User: What is the target, and where does the binder sit on it?

Expert: It is a polymerase beta nucleotidyltransferase domain-containing protein from Pseudonocardiales, possibly just one domain of it. The site spans a helix, the loop and strand that follow, and some neighboring residues.

User: The target sequence is: MTPQEKIAAQMHGHPAMAGVQVLALHGSRARGDGGAASDWDFAVLTDGSTDLVGLSTALTIVLGTDAVDLVDLRRASALLRYRAARDGVVLVERGAGAFREFQLEAVQFWCDAGPVIRAAQDDVLAALG

The starting binder, a nanobody, is: QVQLVESGGGLVQAGGSLRLSCGASGTSDGFEVDGWYRQASGKQRELVASITRDGGTMYADSVKGRFTISRDNAKNTVYLQMNSLKPEDTAVYYCKALGFEGAHTYKYWGQGTQVTVSS

Computed backbone of the complex, before any changes:
């Protein structure tokens, strides 16, 4: 059983998943460019009631390693939300379409805000010379 | 500022027992002690045991059946009962806690307590 299959099987219905709508991988392992030593970067969508510390510990137990990072996508930056939408690999999903809805919202926001953010960044870089 | 307070280490003969404890000192800001790690001289730190708030546990293969992790949720304190100790268990034992800030979890480590098992 692959580690991803093990995570999905053990976390589905796990008490630590209370309030979790989506559990996904992001970062290098989601892109397929991570090695065996790479951290496990998890992202979650929750209803706000999830014990995120408890969830992180549960993932540590399932994986047998403390190389686990957990991000709450509802509190994440616009850039991180966009990257998770682009790269994310869903492991557990409650309710059809929850991750798709997140993806649409994150990409829409980034497209609406991105040109303004890039213009401000370009202004700062130009000022540095 | 949260501090992790470890206790219970010491020198013990092979076959003996020790009980480690780890709790938070100071104002808690939603972090939780969740496990024990150890580092023998010249080796990498390794996970010994971990426990969730609801009592799920994990043990390294080298300690299964000999060590027991437990927690007192009211005190946010985690214990490691170490029985049938072997010289190979000699190490500095660290407790770990997790906290949450902004969008991310963060790991916090104690200063460690020495366990020495003599033959």
């Amino acid at each position: 059983m692959t580690p991803q299959e093990k995570i999905a099987a053990q976390m589905h219905g796990h008490p630590a998943m209370a309030g979790v709508q989506v559990l996904a991988l992001h970062g290098s392992r989601a892109r397929g460019d991570g090695g065996a030593a790479s951290d496990w970067d998890f992202a979650v969508l929750t209803d706000g009631s999830t014990d995120l510390v408890g969830l992180s510990t549960a993932l540590t137990i399932v994986l047998g390693t403390d190389a686990v990072d957990l991000v709450d996508l509802r509190r994440a930056s616009a850039l991180l939300r966009y990257r998770a939408a682009r790269d994310g690999v869903v492991l557990v999903e409650r309710g059809a379409g929850a991750f798709r809805e997140f993806q649409l919202e994150a990409v829409q926001f980034w497209c609406d805000a991105g040109p303004v953010i890039r213009a401000a960044q370009d202004d700062v870089l130009a000022a540095l010379g | 500022q949260v501090q992790l307070v470890e206790s219970g280490g010491g020198l013990v003969q092979a076959g003996g027992s020790l009980r480690l404890s780890c709790g938070a000192s100071g104002t808690s800001d939603g972090f939780e002690v969740d496990g024990w790690y150890r580092q023998a001289s010249g080796k990498q730190r390794e996970l010994v045991a971990s426990i969730t708030r609801d009592g799920g546990t994990m043990y390294a293969d080298s300690v299964k059946g000999r060590f027991t992790i437990s927690r007192d949720n009211a005190k946010n304190t985690v214990y490691l009962q170490m029985n049938s100790l072997k010289p190979e268990d000699t190490a500095v034992y660290y407790c770990k806690a997790l906290g949450f800030e902004g969008a991310h979890t963060y790991k916090y480590w104690g200063q460690g307590t020495q366990v020495t098992v003599s033959s």

How do they meet?

Expert: With each chain numbered sequentially, the binder's CDR1 and CDR2 face the target helix around T57 and I61. Its framework touches the target loop at G64 and D66, and CDR3 runs along the target strand at L70 to D72. All structures here, and the effects of all mutations, are inferred by computation rather than measured.

User: Is predicted binding lower or higher after D34F in the binder?

Expert: Much lower. In CDR1, D34 hydrogen-bonds to target T57 and packs against it. Phenylalanine cannot make that bond and probably crowds the helix, though the variant has no reliable pose to check.

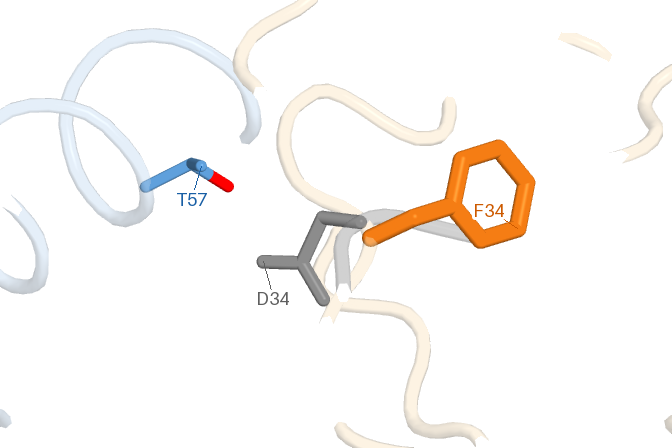
D34F near target T57, with the variant laid onto the earlier pose, the old side chain gray, the new one orange and target residues blue. These views use one predicted model apiece and draw its polar contacts as dashes; the description keeps to bonds found in a majority of the models.

User: Does pairing S50R with F100Y weaken binding?

Expert: Yes, sharply, according to the prediction. Binder S50 in CDR2 rests against target I61, while F100 in CDR3 lies against target L52, D72 and R75. A long charged chain or an added hydroxyl might fit poorly, but the complex is too uncertain to tell which matters.

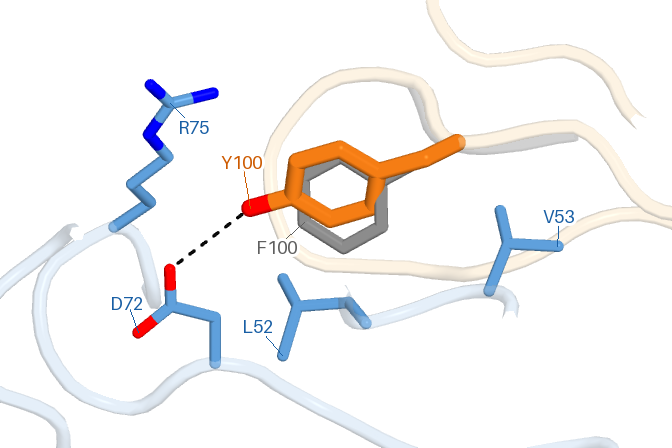
F100Y with target L52, V53, D72 and R75.

User: After D34E, does binding go down?

Expert: Yes, it is predicted to drop. Glutamate keeps the hydrogen bond to target T57 and reaches target V53. However, binder L98 loses target S56 and T57, and binder L47 replaces S50 against target I61. The longer side chain seems to unsettle the surrounding packing.

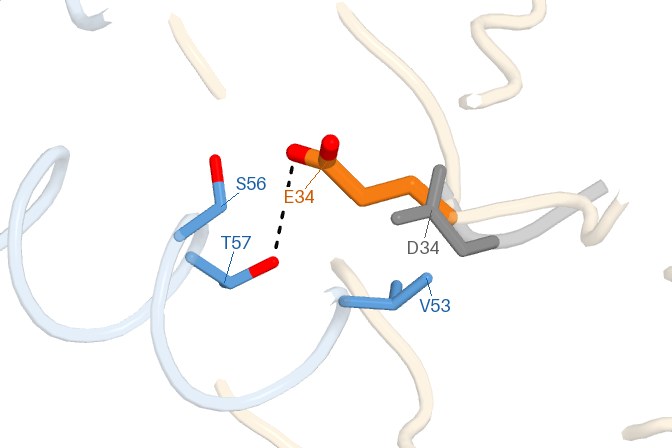
D34E with target V53, S56 and T57, the old binder laid onto the new pose.

User: Is binding lower or higher with A103R?

Expert: Far lower in the prediction, which cannot place the binder confidently. A103 in CDR3 pairs its backbone with that of target D72 and tucks against target R75 and A76. Arginine would bring bulk and a positive charge beside R75, which may prevent that close approach.

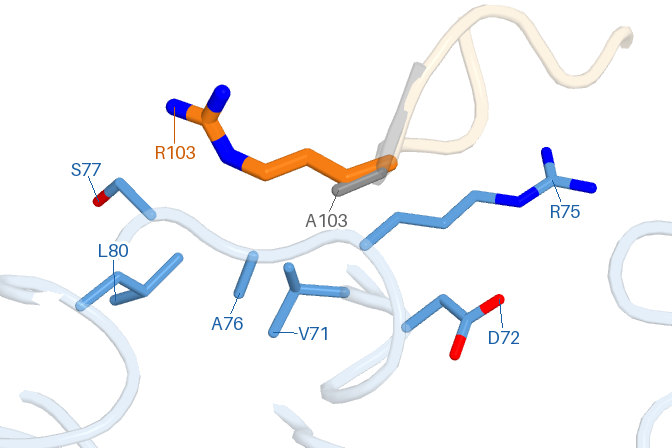
A103R with target V71, D72, R75 and A76.

User: Does G30P together with D34E weaken binding?

Expert: Yes, the predicted loss is large, and no dependable pose emerges. Binder G30 only grazes target V53, but proline restricts the backbone and could reshape CDR1. D34E was already unfavorable alone, so proline may be compounding that problem.

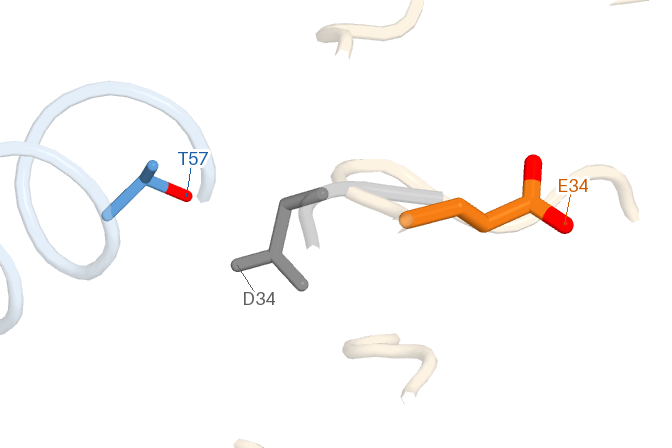
D34E with target T57.

User: Does binding go down after A103V?

Expert: Yes, the prediction falls, though less than with arginine. Valine keeps the backbone bond to target D72 and the packing on target R75 and A76, and adds target V71. Those contacts don't explain the loss, but both substitutions suggest that this position prefers a small residue.

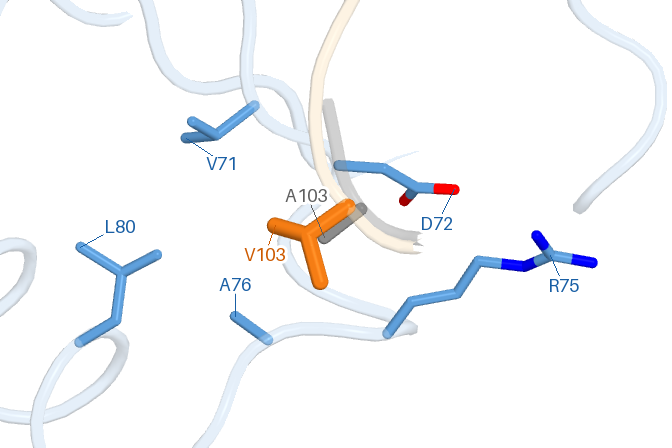
A103V with target V71, D72, R75 and A76.

User: With T52W and R53D, is binding lower or higher?

Expert: It is predicted to be much lower, with the binder's placement unresolved. In CDR2, T52 lies against target T57, and R53 forms a salt bridge with target D51. Tryptophan may be too large, and aspartate would turn attraction into repulsion. Their effects cannot be separated.

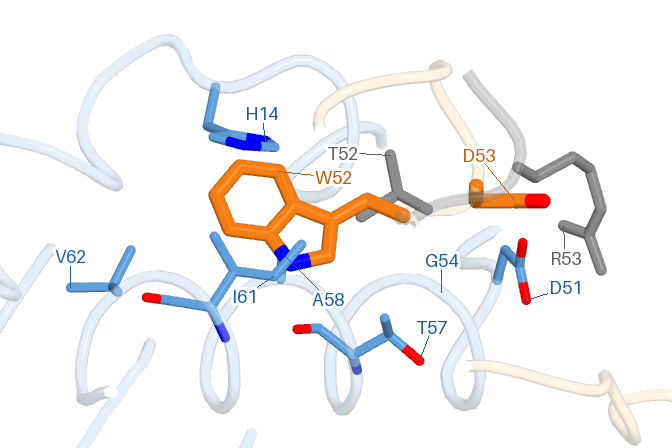
T52W and R53D with target D51, T57, A58 and I61, the variant laid onto the earlier pose.

User: Does K96Y weaken binding?

Expert: Yes, the computed drop is steep. Binder K96, at the base of CDR3, only brushes target T60 and D66. Its charge may complement D66, or a ring may disturb the loop, but without a trustworthy pose both are guesses.

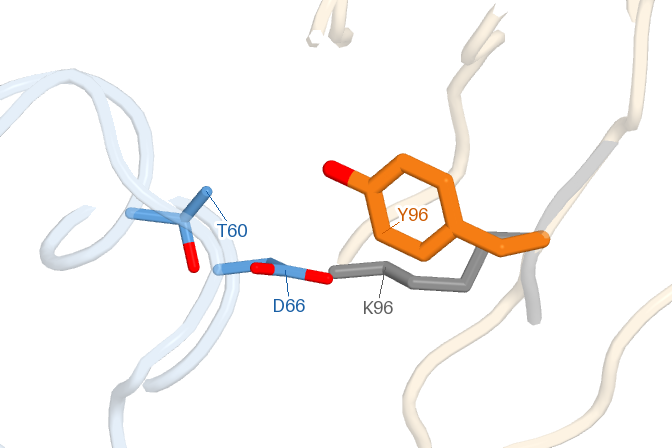
K96Y near target T60 and D66, the variant laid onto the earlier pose.

User: After L98N, is binding going down?

Expert: No, it is predicted to go up, and this variant becomes the running best. In CDR3, leucine packed against target V53, S56 and T57, whereas asparagine hydrogen-bonds to T57. Binder T105 also gains a hydrogen bond to the backbone of target L70, while binder E32 loses target V53. A neutral amide appears to suit the threonine's hydroxyl better than a hydrocarbon does.

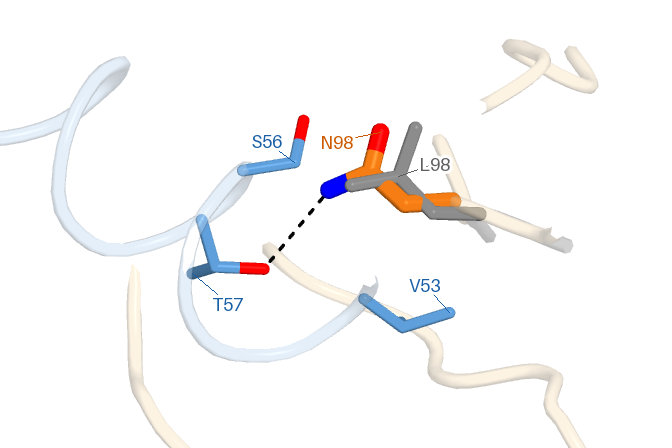
L98N with target V53, S56 and T57.

User: On that running best, is binding lower or higher after E32R?

Expert: Neither; the prediction is essentially the same. E32 in CDR1 sits near the like charge of target D51. Arginine makes a salt bridge there and packs on target V53, yet these apparently useful contacts bring no clear gain. E32 stays.

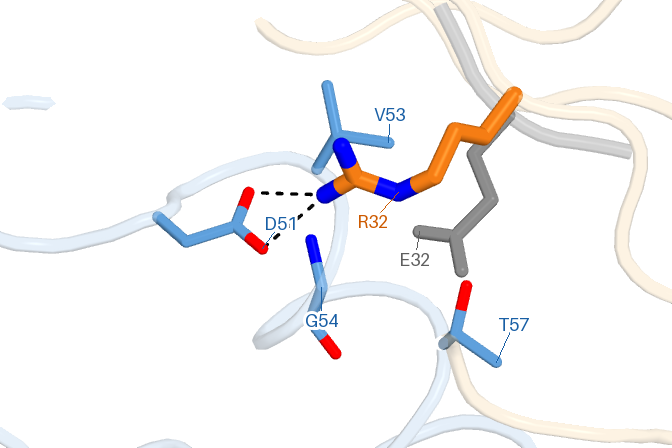
E32R with target D51, V53, G54 and T57.

User: Does K107Y weaken binding?

Expert: Yes, heavily, in the model. K107 in CDR3 hydrogen-bonds to the backbone of target D66. Tyrosine packs on D66 and bonds to the backbone of target V68 instead. Other CDR3 residues gain contacts, including hydrogen bonds to target S56 and D69, but binder F100 loses target R75. Lysine may hold the loop in a better position.

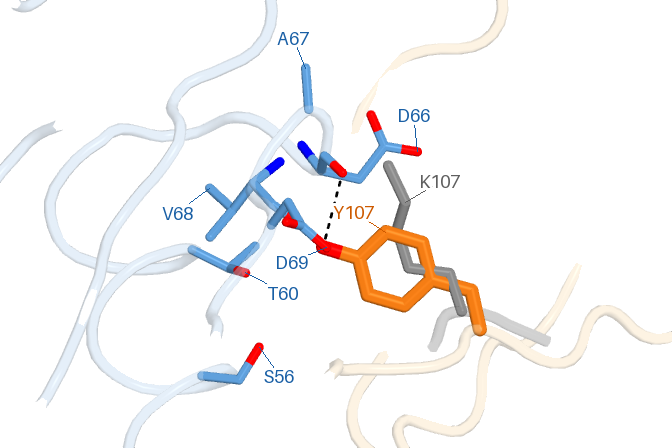
K107Y with target D66, A67, V68 and D69.

User: Does binding go down with R53E plus T105R?

Expert: Yes, it is expected to fall. Binder E53 replaces the salt bridge to target D51 with a like-charge pairing. In CDR3, R105 gives up threonine's packing on target L52 and L70 and its hydrogen bonds to L70, meeting target S56 and the V68 backbone instead. Binder F100 again loses target R75. Either mutation could be responsible.

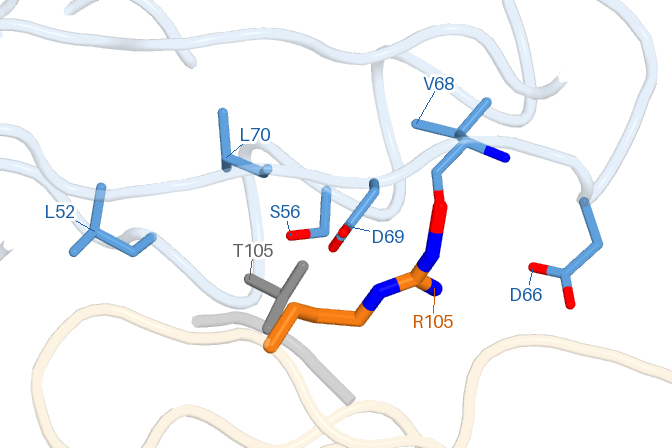
T105R with target L52, S56, V68 and L70.

User: Is binding lower or higher after G99W?

Expert: Neither; it is computed to be about level. Like glycine, tryptophan at this CDR3 position hardly reaches target V53, so its ring adds little to the interface. Binder T52 gains packing on target T57, but the running best keeps G99.

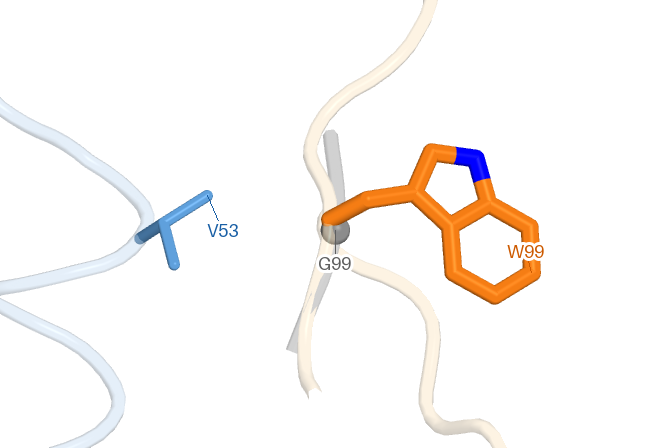
G99W with target V53.

User: Does combining N98D and G99M weaken binding?

Expert: Yes, by a wide predicted margin. Binder D98 loses asparagine's hydrogen bond to target T57, and M99 only skims target V53. Binder T105 loses packing and a hydrogen bond at target L70, although K107 gains a bond to the target V68 backbone. Since position 99 tolerated tryptophan, I suspect the aspartate, but it is not tested alone.

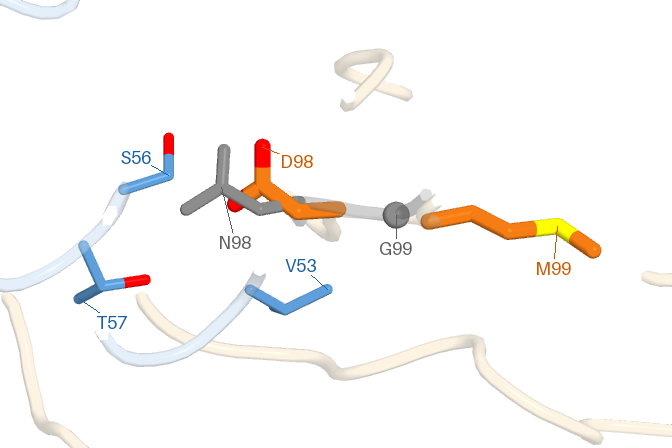
N98D and G99M with target V53, S56 and T57.

User: After E32D and I51F, does binding go down?

Expert: Yes, the prediction falls a long way and gives no convincing pose. Aspartate keeps the binder's negative charge at position 32 on a shorter chain. Binder I51 in CDR2 has scant contact with target T57, so phenylalanine might act by disturbing the nanobody's own packing. The cause remains open.

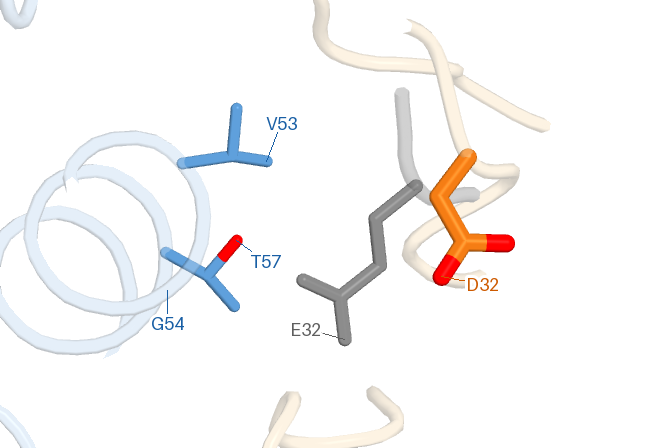
E32D with target V53, G54 and T57.

User: Is binding lower or higher with M58E and G102Q?

Expert: Much lower, as modelled. Binder residue 58 in CDR2 still packs on target I61, and residue 102 in CDR3 still only grazes target R75, so the contacts offer no explanation. A charge against isoleucine could be costly, as could losing glycine's flexibility.

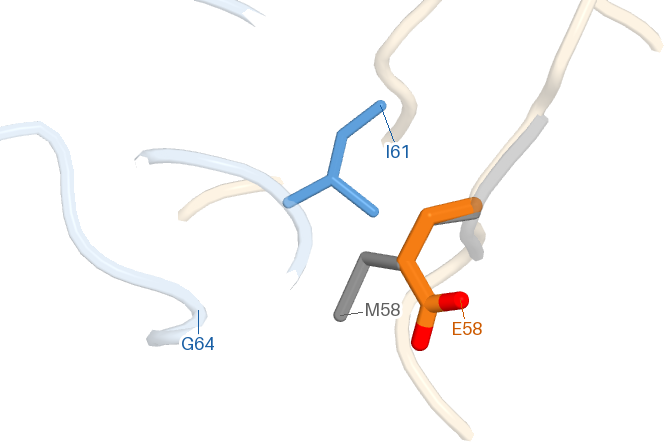
M58E with target I61 and G64.

User: Does D54Y weaken binding?

Expert: No, it is predicted to strengthen it, and it joins L98N in the running best. Binder D54 in CDR2 had no consistent target contact. Tyrosine packs on target P15 and A16 and hydrogen-bonds to target D51, while binder T52 settles against target T57 and A58. The ring probably helps by covering unused nonpolar surface while offering a hydroxyl to the nearby acid.

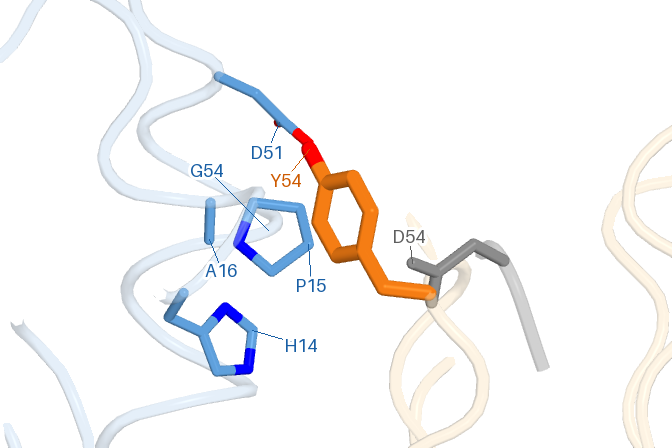
D54Y with target H14, P15, A16, D51 and G54.

User: After T52D and T105V, is binding going down?

Expert: No, the prediction goes up, and both are carried forward. Binder residue 52 keeps target T57 and trades target A58 for I61. Valine at binder position 105 loses threonine's side-chain hydrogen bond but keeps the backbone pairing with target L70 and the packing on target S56 and L70, adding target L52. Binder Y54 also reaches target G54. Valine plausibly suits those leucines, though neither mutation can be credited alone.

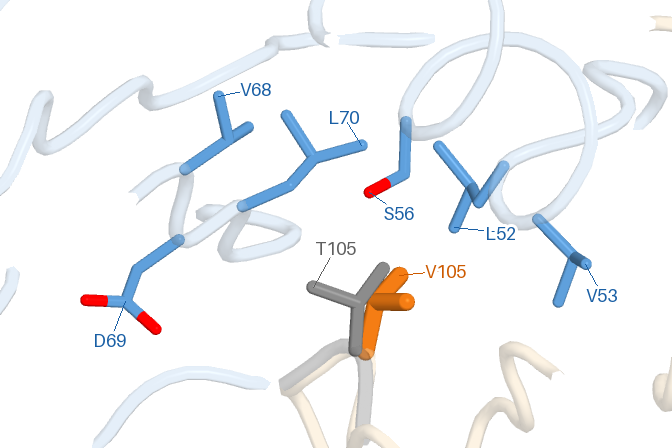
T105V with target L52, S56, V68 and L70.

User: Which design is best overall?

Expert: The one carrying T52D, D54Y, L98N and T105V. Its predicted binding is far better than the start's, and its interface is modelled with confidence.

Its sequence is: QVQLVESGGGLVQAGGSLRLSCGASGTSDGFEVDGWYRQASGKQRELVASIDRYGGTMYADSVKGRFTISRDNAKNTVYLQMNSLKPEDTAVYYCKANGFEGAHVYKYWGQGTQVTVSS

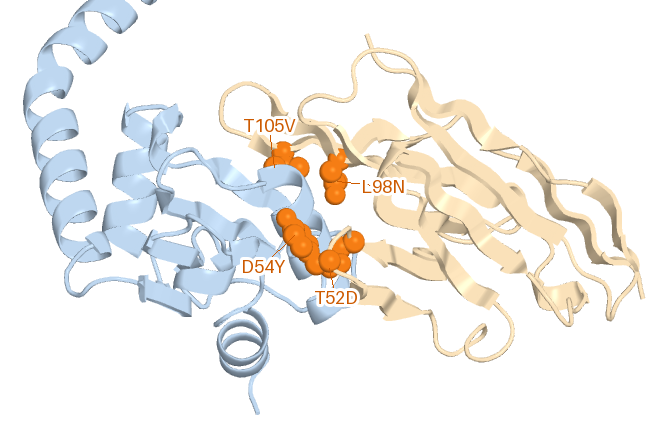
The final complex, with the target pale blue, the binder pale orange and the side chains that differ from the start as orange spheres.

User: So what does this target want from a binder?

Expert: The predictions favor compact hydrogen-bonding side chains around target T57, with aspartate at binder position 34 and asparagine at 98. They also favor tyrosine at binder 54, reaching the target's H14 to A16 patch and D51. The best design keeps binder R53 paired with target D51 and M58 against target I61, although neither is tested alone.

Along the target strand, they favor CDR3 backbone pairing with target L70 and D72, a small alanine at binder 103, and lysine at binder 107 beside the target D66 backbone. Binder F100 lies against target L52 and R75, and the favored pairing of V105 with D52 puts compact side chains against the target's strand and helix.

They argue against enlarging binder residues 34 or 103 and against replacing binder K96 or K107 with tyrosine. Acids at binder 53, 58 or 98 are suspect, but appear only in double mutants. Added contacts alone are a poor guide, since neither the salt bridge from binder R32 nor the extra packing from V103 improves predicted binding.